# An antibody Fv at the helix and strand edge of acylphosphatase

The starting design was an antibody Fv that sat against acylphosphatase, across a helix and the strands beside it.

Target sequence: MNEQQQTRLTATVTGTVQGVGFRYYTRKRALALGLSGIASNRADGSVLIVAEGADRAVHELASWLGSAAAPGRVNDVDGSYGAPTGEFTDFSTE

Starting design: VH: EVQLQQSGAELVKPGASVKLSCKASGYTFTGHPMHWVKQRPGQGLEWIGLIVTHRDSAYYNEKFKTRATLTVDKSSSTAYMQLSSLTSEDSAVYYCARDLLRGRYEYMDVWGTGTTVTVSS VL: QIVLTQSPALMAASPGEKVTITCSVSSSISSSYLHWYQQKSETSPKPWIYGASNLASGVPIRFSGSGSGTSYSLTISSLEAEDAATYYCQQHDLYSATFGGGTKLEIK

In silico complex, binder last:
């Protein structure tokens, strides 16, 4: 895997994913992958993930979000790609 | 609902080029790569390549790399495949298919109806 | 280059029989990358099983998928006439995809 083009992942994670450390561990995983972005609790109980970085790293984050390594109980991860905006300098939670 | 509408049948001469279209509707076009797949009469599916629709990046099966060109028009939500130097081996149905990312899974969830290309002798 | 080999290439079975078709992969892959598609005559393929074992929307529960590493299978617990089709396995990882040669299933 050489230097790769950049992409933006927007993923909605459903399940028992609020109040279980999901955003904290997502941030930890994203930073280990070299990604910037944000994990946000939504009013409907889902978590919105926006991550920017290398194509492979974004794909690995999406894979992790749906895996048994992620905390809580994940029912679905609905992802889409997009052009990065460059708006993030870190990975935060809210 | 997600739909992929492909262009109509093509009858072309050997050595010519053809450009096929795939118009997407019902979803954010730039959010999902688009695949192209070949199927000769009575034969199996053969992956041609994909294009990352939010940027100008296409990736190819080595077999097609020198003759196929994948492009998009974001404003019309349309993907294109141009195939050059046609031979009788290129007579086939060509499908476009949307890439779906669902957690750790990535697969072709919606397929177009296909475009038949016939290379006349 | 990943090569997928399906077996058998062609088979016939009677309604009610259990059917198993296989997909052998030239090197070990994550089961998350292995998918199955159904294609009936004169129609576009449809996603059928994704990530080796997950049924796509609308797929009857008589279908199941299993496997890991280099060996995967699609099983129909009790064959129905509407299951006559060609089934393709596929490996897809990021910017690369490969199909198996297909298994044509006929009903007797």
């Amino acid at each position: 895997m050489n230097e790769q083009q950049q992409t933006r992942l927007t993923a909605t994670v459903t399940g028992t994913v609020q109040g279980v450390g999901f955003r904290y561990y997502t941030r930890k995983r994203a930073l280990a992958l070299g990604l910037s972005g944000i994990a946000s609790n939504r009013a409907d109980g889902s978590v919105l993930i926006v991550a920017e970085g290398a194509d492979r790293a974004v794909h690995e984050l999406a894979s992790w979000l749906g895996s048994a390594a992620a905390p809580g109980r994940v029912n679905d991860v609905d992802g889409s790609y997009g052009a990065p905006t460059g708006e993030f300098t870190d990975f935060s939670t809210e | 609902e997600v739909q992929l509408q492909q262009s109509g049948a093509e009858l072309v001469k050997p050595g010519a080029s053809v450009k096929l279209s795939c118009k997407a509707s019902g979803y954010t076009f730039t959010g999902h790569p688009m695949h192209w797949v070949k199927q000769r009469p009575g034969q199996g599916l053969e992956w041609i390549g994909l294009i990352v629709t939010h940027r100008d990046s296409a990736y190819y099966n080595e077999k097609f790399k020198t003759r196929a060109t994948l492009t998009v028009d974001k404003s019309s939500s349309t993907a294109y495949m141009q195939l050059s130097s046609l031979t009788s081996e290129d007579s086939a149905v060509y499908y476009c298919a949307r890439d779906l990312l669902r957690g750790r899974y990535e697969y072709m969830d919606v397929w177009g109806t296909g475009t038949t290309v016939t290379v006349s002798s | 280059q990943i090569v997928l080999t399906q077996s058998p290439a062609l088979m016939a079975a009677s309604p009610g029989e259990k059917v198993t078709i296989t997909c052998s992969v030239s090197s070990s892959i994550s089961s998350s990358y292995l998918h199955w598609y159904q294609q009936k005559s004169e129609t576009s393929p449809k996603p059928w099983i994704y990530g080796a074992s997950n049924l796509a929307s609308g797929v009857p529960i008589r279908f199941s998928g299993s496997g890991s590493g280099t060996s995967y299978s699609l099983t129909i617990s009790s064959l129905e006439a509407e299951d006559a089709a060609t089934y393709y396995c596929q490996q897809h990882d990021l910017y690369s995809a490969t199909f198996g040669g297909g298994t044509k299933l006929e009903i007797k």

All structures here were computed, and the binding effects estimated from them have not been tested by experiment. Antibody residues carry H: or L: for the heavy or light chain, and unprefixed residues belong to the target. Numbering is sequential along each chain and follows no antibody scheme.

The backbones of H:Gly31, H:Leu101 and H:Gly103 hydrogen-bonded to the target backbone at Tyr81, Gly79 and Val77, respectively. H:Pro33, H:His54, H:Leu101 and H:Glu106 gathered around Tyr81, while CDR-H2 also reached Gln5, Gln6 and Thr7. CDR-L3 met the helix at Asp55, Arg56 and His59. Each variant carried one replacement and was compared with the parent, meaning the best design up to that point.

## The helix face and the strand edge

L:Leu94Gly removed a CDR-L3 side chain that rested against Arg56 and His59. Predicted binding was greatly reduced, and the starting design remained the parent. The variant could not be placed reliably on the target, so its contacts were unknown. Glycine probably left this part of the helix uncovered, and it may also have made the loop more flexible.

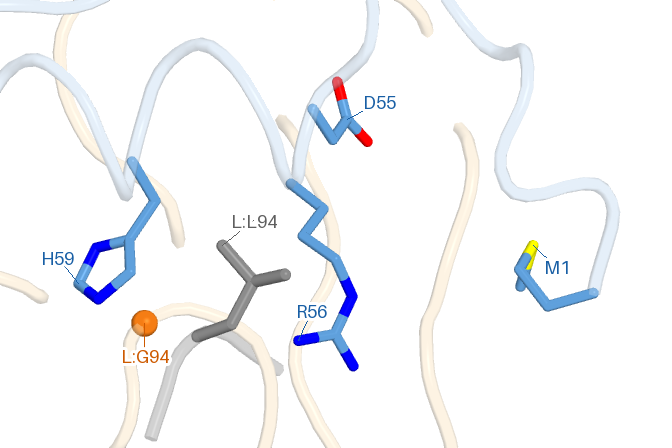
L:Leu94Gly near Asp55, Arg56 and His59, with the old side chain in gray, the new residue in orange and target residues in blue. In every panel, a dashed line is a polar contact in that particular model; the text follows the consensus of the predictions, so the two can differ.

In CDR-H3, H:Arg102Val replaced an arginine that formed a salt bridge with Asp76. This variant was predicted to bind far worse and was dropped. No dependable bound arrangement emerged. A short, branched, nonpolar side chain seemed a poor match for an acidic stretch of strand, though a change in loop shape could also have contributed.

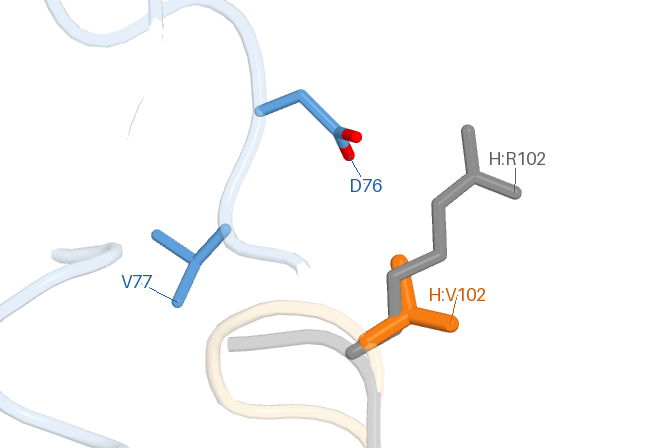
H:Arg102Val beside Asp76 and Val77.

H:Thr30Arg put a long, charged side chain at a CDR-H1 position that only grazed Tyr81 and Gly82. Predicted binding was essentially unchanged, and the parent was kept. Arginine made the same marginal contacts, which suggested that the position lay too far out on the rim for the added charge to find a partner.

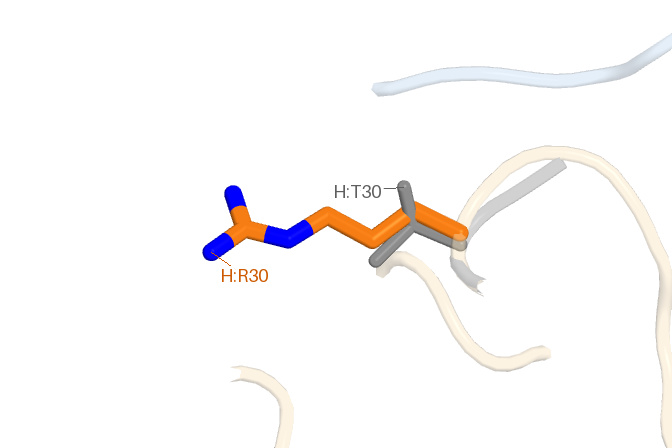
H:Thr30Arg, with no target residue near enough to be drawn.

L:Tyr33Lys exchanged a CDR-L1 ring that lightly brushed Arg56 for a flexible, positively charged side chain. Predicted binding improved, and this variant became the parent. The lysine lay close to Arg56, a pairing of like charges that would normally be unfavorable, so the local contacts did not explain the gain. Elsewhere, H:Tyr59 acquired a hydrogen bond to Gln5. Removing the ring may have let the Fv settle a little differently.

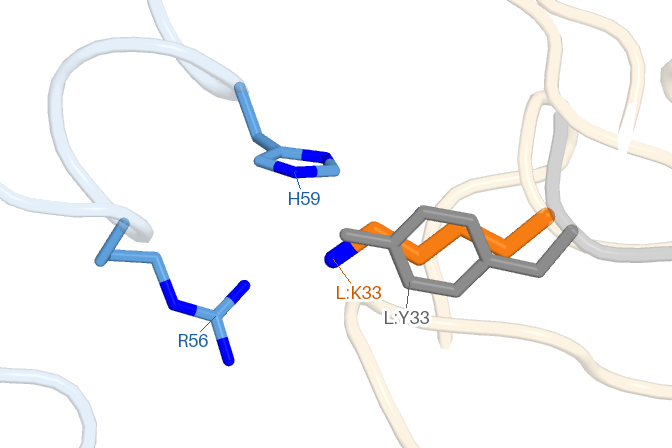
L:Tyr33Lys alongside Arg56 and His59.

L:Asp93Lys reversed the charge of the CDR-L3 residue that formed a salt bridge with Arg56. The replacement was predicted to destabilize the complex severely, and aspartate was retained. Modeling gave no trustworthy placement of the Fv. The likely cause was electrostatic: Arg56 lost its acidic partner and faced another positive charge in a region that already held L:Lys33.

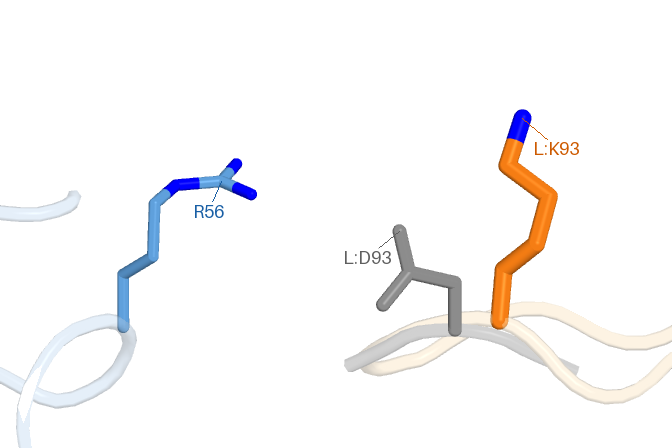
L:Asp93Lys next to Arg56.

## The heavy-chain loops along the strands

H:Arg55Ser shortened a CDR-H2 residue with several roles. The arginine lay against Gln5 and hydrogen-bonded to it, bonded to the backbone of Gln6, and formed a salt bridge with Asp55. Predicted binding fell sharply, so the parent stood. The variant's position on the target was uncertain. Serine has neither the reach nor the charge of arginine, and presumably could not link the target's N-terminal segment to its helix.

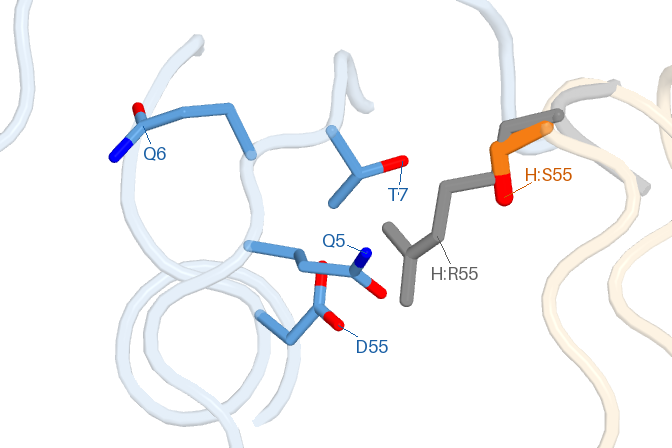
H:Arg55Ser laid onto the parent's pose, with Gln5, Gln6, Thr7 and Asp55.

H:Arg102Trp placed a large aromatic group in CDR-H3, where the arginine of the current parent made only glancing contact with Asp76 and Val77. The variant was predicted to bind worse and was not carried forward. Tryptophan did pack against Asp76 and Asp78, but covering carboxylates with a mostly nonpolar ring can cost them hydration. Together with the valine result, this suggested that a positive charge suited the acidic patch even without a persistent salt bridge.

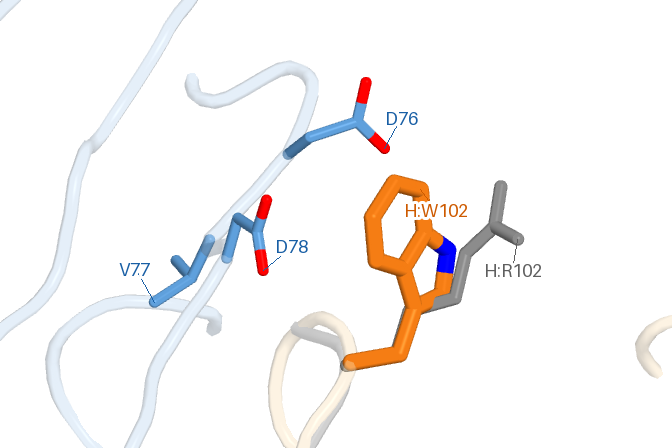
H:Arg102Trp with Asp76, Val77 and Asp78.

H:Gly31Tyr added a side chain where CDR-H1 made a backbone hydrogen bond with Tyr81. A large reduction in predicted binding followed, and glycine stayed. The backbone bond survived and the new ring leaned on Ser80, but H:Pro33 and H:His54 both lost their packing against Tyr81. The added bulk appeared to pry neighboring residues away from that tyrosine.

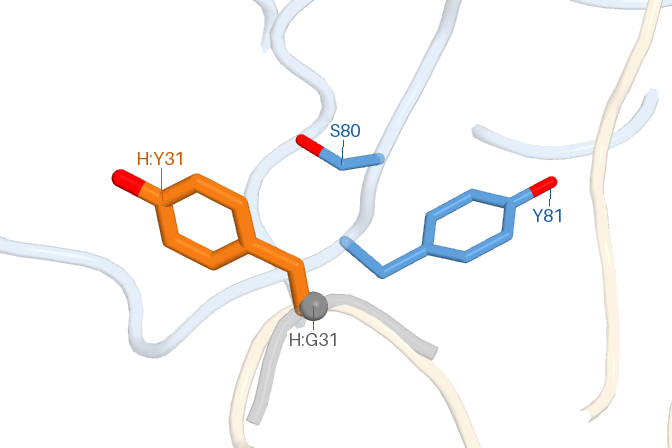
H:Gly31Tyr beside Ser80 and Tyr81.

H:His54Tyr enlarged a CDR-H2 ring nestled among Thr7, Tyr81, Gly82 and Ala83. The histidine also hydrogen-bonded to Thr7 and to the backbone of Gly82 and Ala83. The complex was predicted to be strongly destabilized, and the variant was set aside. It had no well-defined binding mode to inspect. Tyrosine was probably too long for the site, and its hydroxyl could not reproduce the bonding geometry of the imidazole nitrogens.

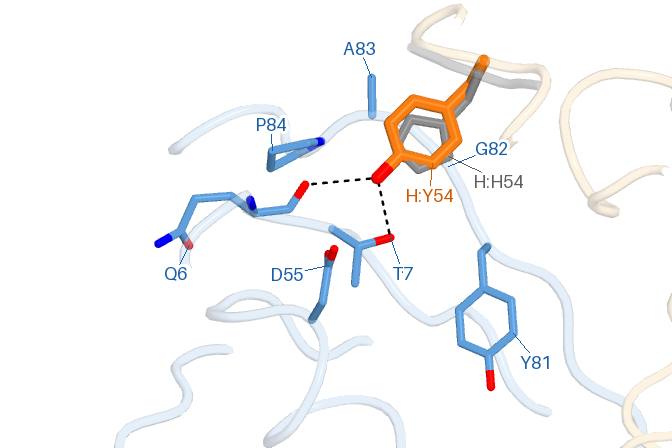
H:His54Tyr among target residues including Thr7, Tyr81, Gly82 and Ala83.

## The rim near Gly82 and Gln5

H:Thr30Ile introduced a nonpolar side chain in place of the threonine that skimmed Tyr81 and Gly82. The variant was predicted to bind about as well as the parent, which was retained. Isoleucine made only faint contact with Tyr81, and the hydrogen bond from H:Tyr59 to Gln5 disappeared. Since both arginine and isoleucine were tolerated, this side chain seemed to contribute little. The result also cast doubt on the H:Tyr59 bond as the explanation for the earlier gain from L:Tyr33Lys.

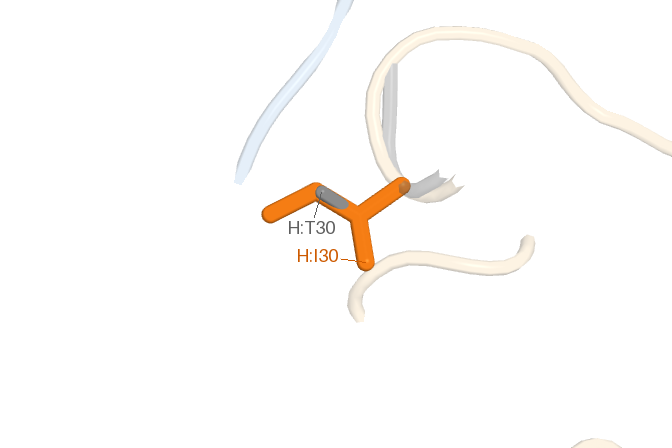
H:Thr30Ile, with no target residue within drawing distance.

H:Ser57Asn lengthened a small polar CDR-H2 residue that, in this parent, was just within reach of Gln5. Predicted binding was reduced, and serine was kept. Asparagine touched Gln5 just as lightly, and the H:Tyr59 bond to Gln5 was again lost. That loss had carried no evident cost in the preceding variant, so it was an incomplete explanation. The larger amide may have fitted less easily beside Gln5.

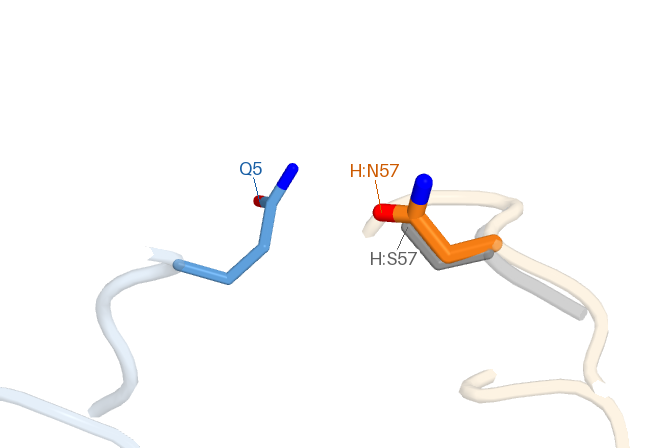
H:Ser57Asn near Gln5.

## CDR-H3 between His59 and Tyr81

H:Asp99Gln replaced an acidic CDR-H3 residue that had no consistent contact with the target. The replacement was predicted to stabilize the complex, and it joined L:Lys33 in a new parent. Glutamine just reached His59, while H:Pro33 no longer packed against Tyr81. These contact changes did not readily account for the improvement. One possibility was that a neutral amide was easier to bury than a carboxylate, or that it better supported the loop's bound shape.

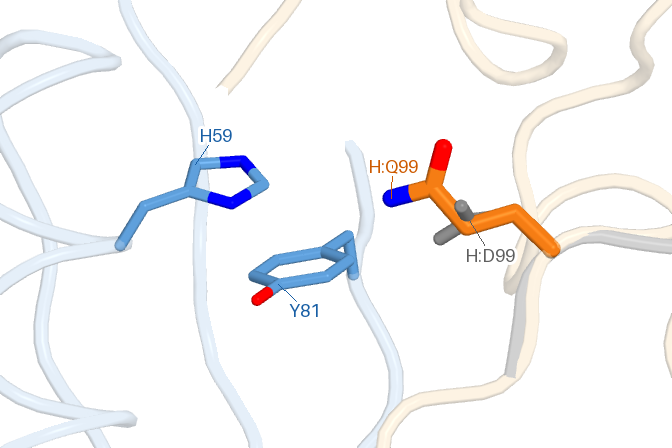
H:Asp99Gln with His59 and Tyr81.

H:Leu101Pro altered the CDR-H3 residue that packed against Ala62, Gly79 and Tyr81. This variant was predicted to bind much worse and was discarded. No reliable model of its complex was obtained. Leucine had apparently filled a nonpolar space between helix and strand. Proline would fill less of that space, and its constrained backbone, which lacks an amide hydrogen, could have distorted the loop along the strand edge.

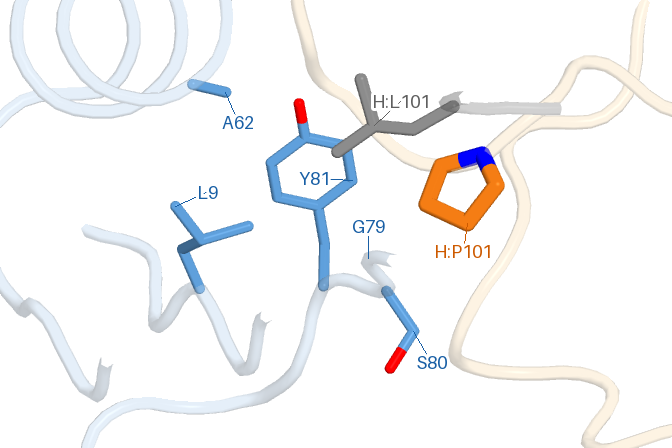
H:Leu101Pro laid onto the parent's pose, with Leu9, Ala62, Gly79, Ser80 and Tyr81.

H:Glu106Val replaced a glutamate that hydrogen-bonded to both His59 and Tyr81 and also lay against the tyrosine. Predicted binding was reduced, leaving the parent in place. Valine kept only a slight contact with His59. H:Pro33 regained its packing against Tyr81, but H:His54 lost its bond to the Gly82 backbone, and H:Arg104 no longer packed against Gly66 and Ser67. The glutamate probably served as a polar bridge between helix and strand that also helped seat the surrounding loops.

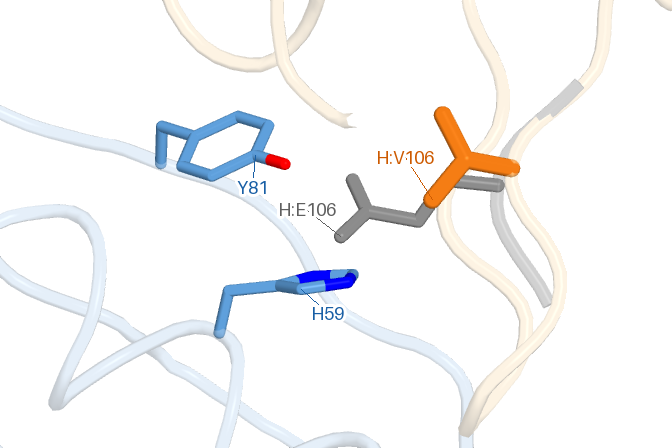
H:Glu106Val beside His59 and Tyr81.

## The flanks at Gln5 and Ser63

H:Ser57Ile put a branched hydrocarbon where serine, in the current parent, hydrogen-bonded to Gln5. The predicted loss of binding was large, and the replacement was not adopted. Isoleucine only brushed Gln5, and its side chain could form no hydrogen bond. Considered with the milder loss from asparagine, this suggested that both small size and polarity mattered here.

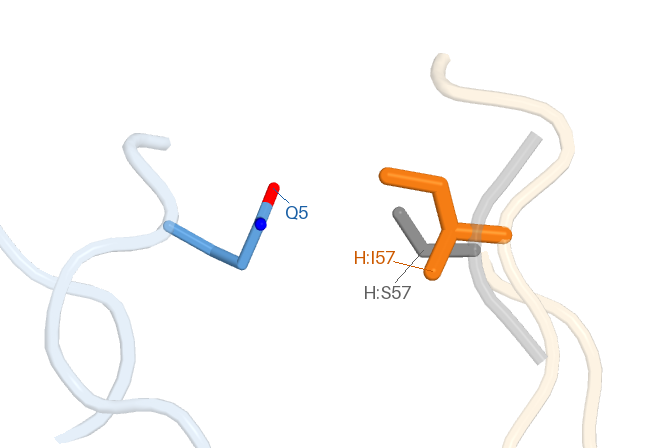
H:Ser57Ile next to Gln5.

H:Arg104Ile changed the CDR-H3 residue lying across Ser63, Gly66 and Ser67 at the end of the helix. It was predicted to destabilize the complex greatly, and arginine remained. Isoleucine packed against the same residues, although H:His54 lost its packing against Tyr81. The local contacts did not explain so large an effect. A flexible side chain with a charged tip may have suited this polar surface better, while branching near the backbone may have shifted the Fv.

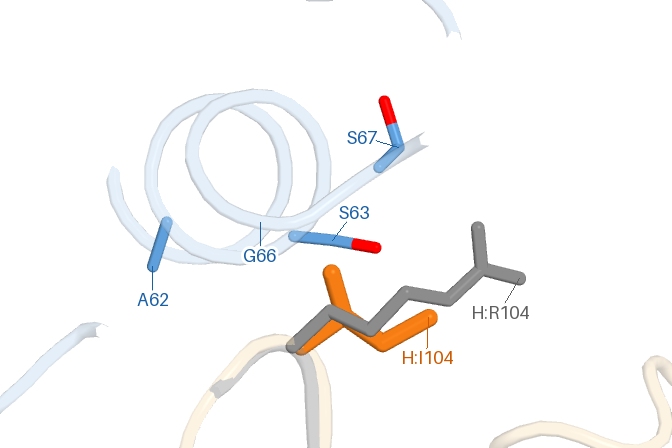
H:Arg104Ile with Ala62, Ser63, Gly66 and Ser67.

## The interface as a whole

The best design overall combined L:Tyr33Lys with H:Asp99Gln. It was predicted to bind far better than the starting design, and its interface was modeled with confidence. Both replacements fell at positions that had made little or no contact with the target.

Final design: VH: EVQLQQSGAELVKPGASVKLSCKASGYTFTGHPMHWVKQRPGQGLEWIGLIVTHRDSAYYNEKFKTRATLTVDKSSSTAYMQLSSLTSEDSAVYYCARQLLRGRYEYMDVWGTGTTVTVSS VL: QIVLTQSPALMAASPGEKVTITCSVSSSISSSKLHWYQQKSETSPKPWIYGASNLASGVPIRFSGSGSGTSYSLTISSLEAEDAATYYCQQHDLYSATFGGGTKLEIK

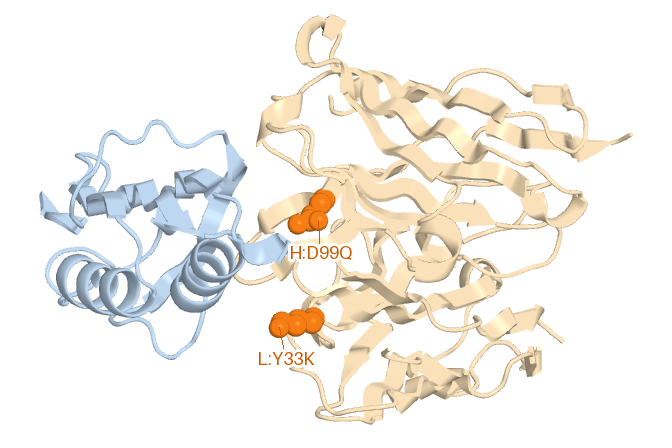
The final complex, with the target in pale blue, the Fv in pale orange and the side chains from L:Tyr33Lys and H:Asp99Gln as orange spheres.

For this target, the predictions favored a close fit around Tyr81: glycine at H:31, a compact hydrogen-bonding histidine at H:54, a nonpolar leucine at H:101, and a glutamate at H:106 bridging to His59. Around Gln5 they favored a small polar serine at H:57 and an arginine at H:55 that also reached Asp55. Along the helix they preferred an acid at L:93 opposite Arg56, leucine packing at L:94 and a long arginine at H:104. Arginine was also preferred at H:102, near the strand's aspartates. The hydrogen bonds from H:Gly103 to Val77 and from L:Tyr95 to Asp55 persisted, though neither position was varied.

The predicted gains came from lysine at L:33 and neutral glutamine at H:99, for reasons the contacts left open, while H:30 was indifferent to the replacements tried. The models argued against adding bulk at H:31 or H:54, reversing the charge at L:93, putting glycine or proline in place of the packing leucines, and trading polar or charged contact residues for hydrophobic ones.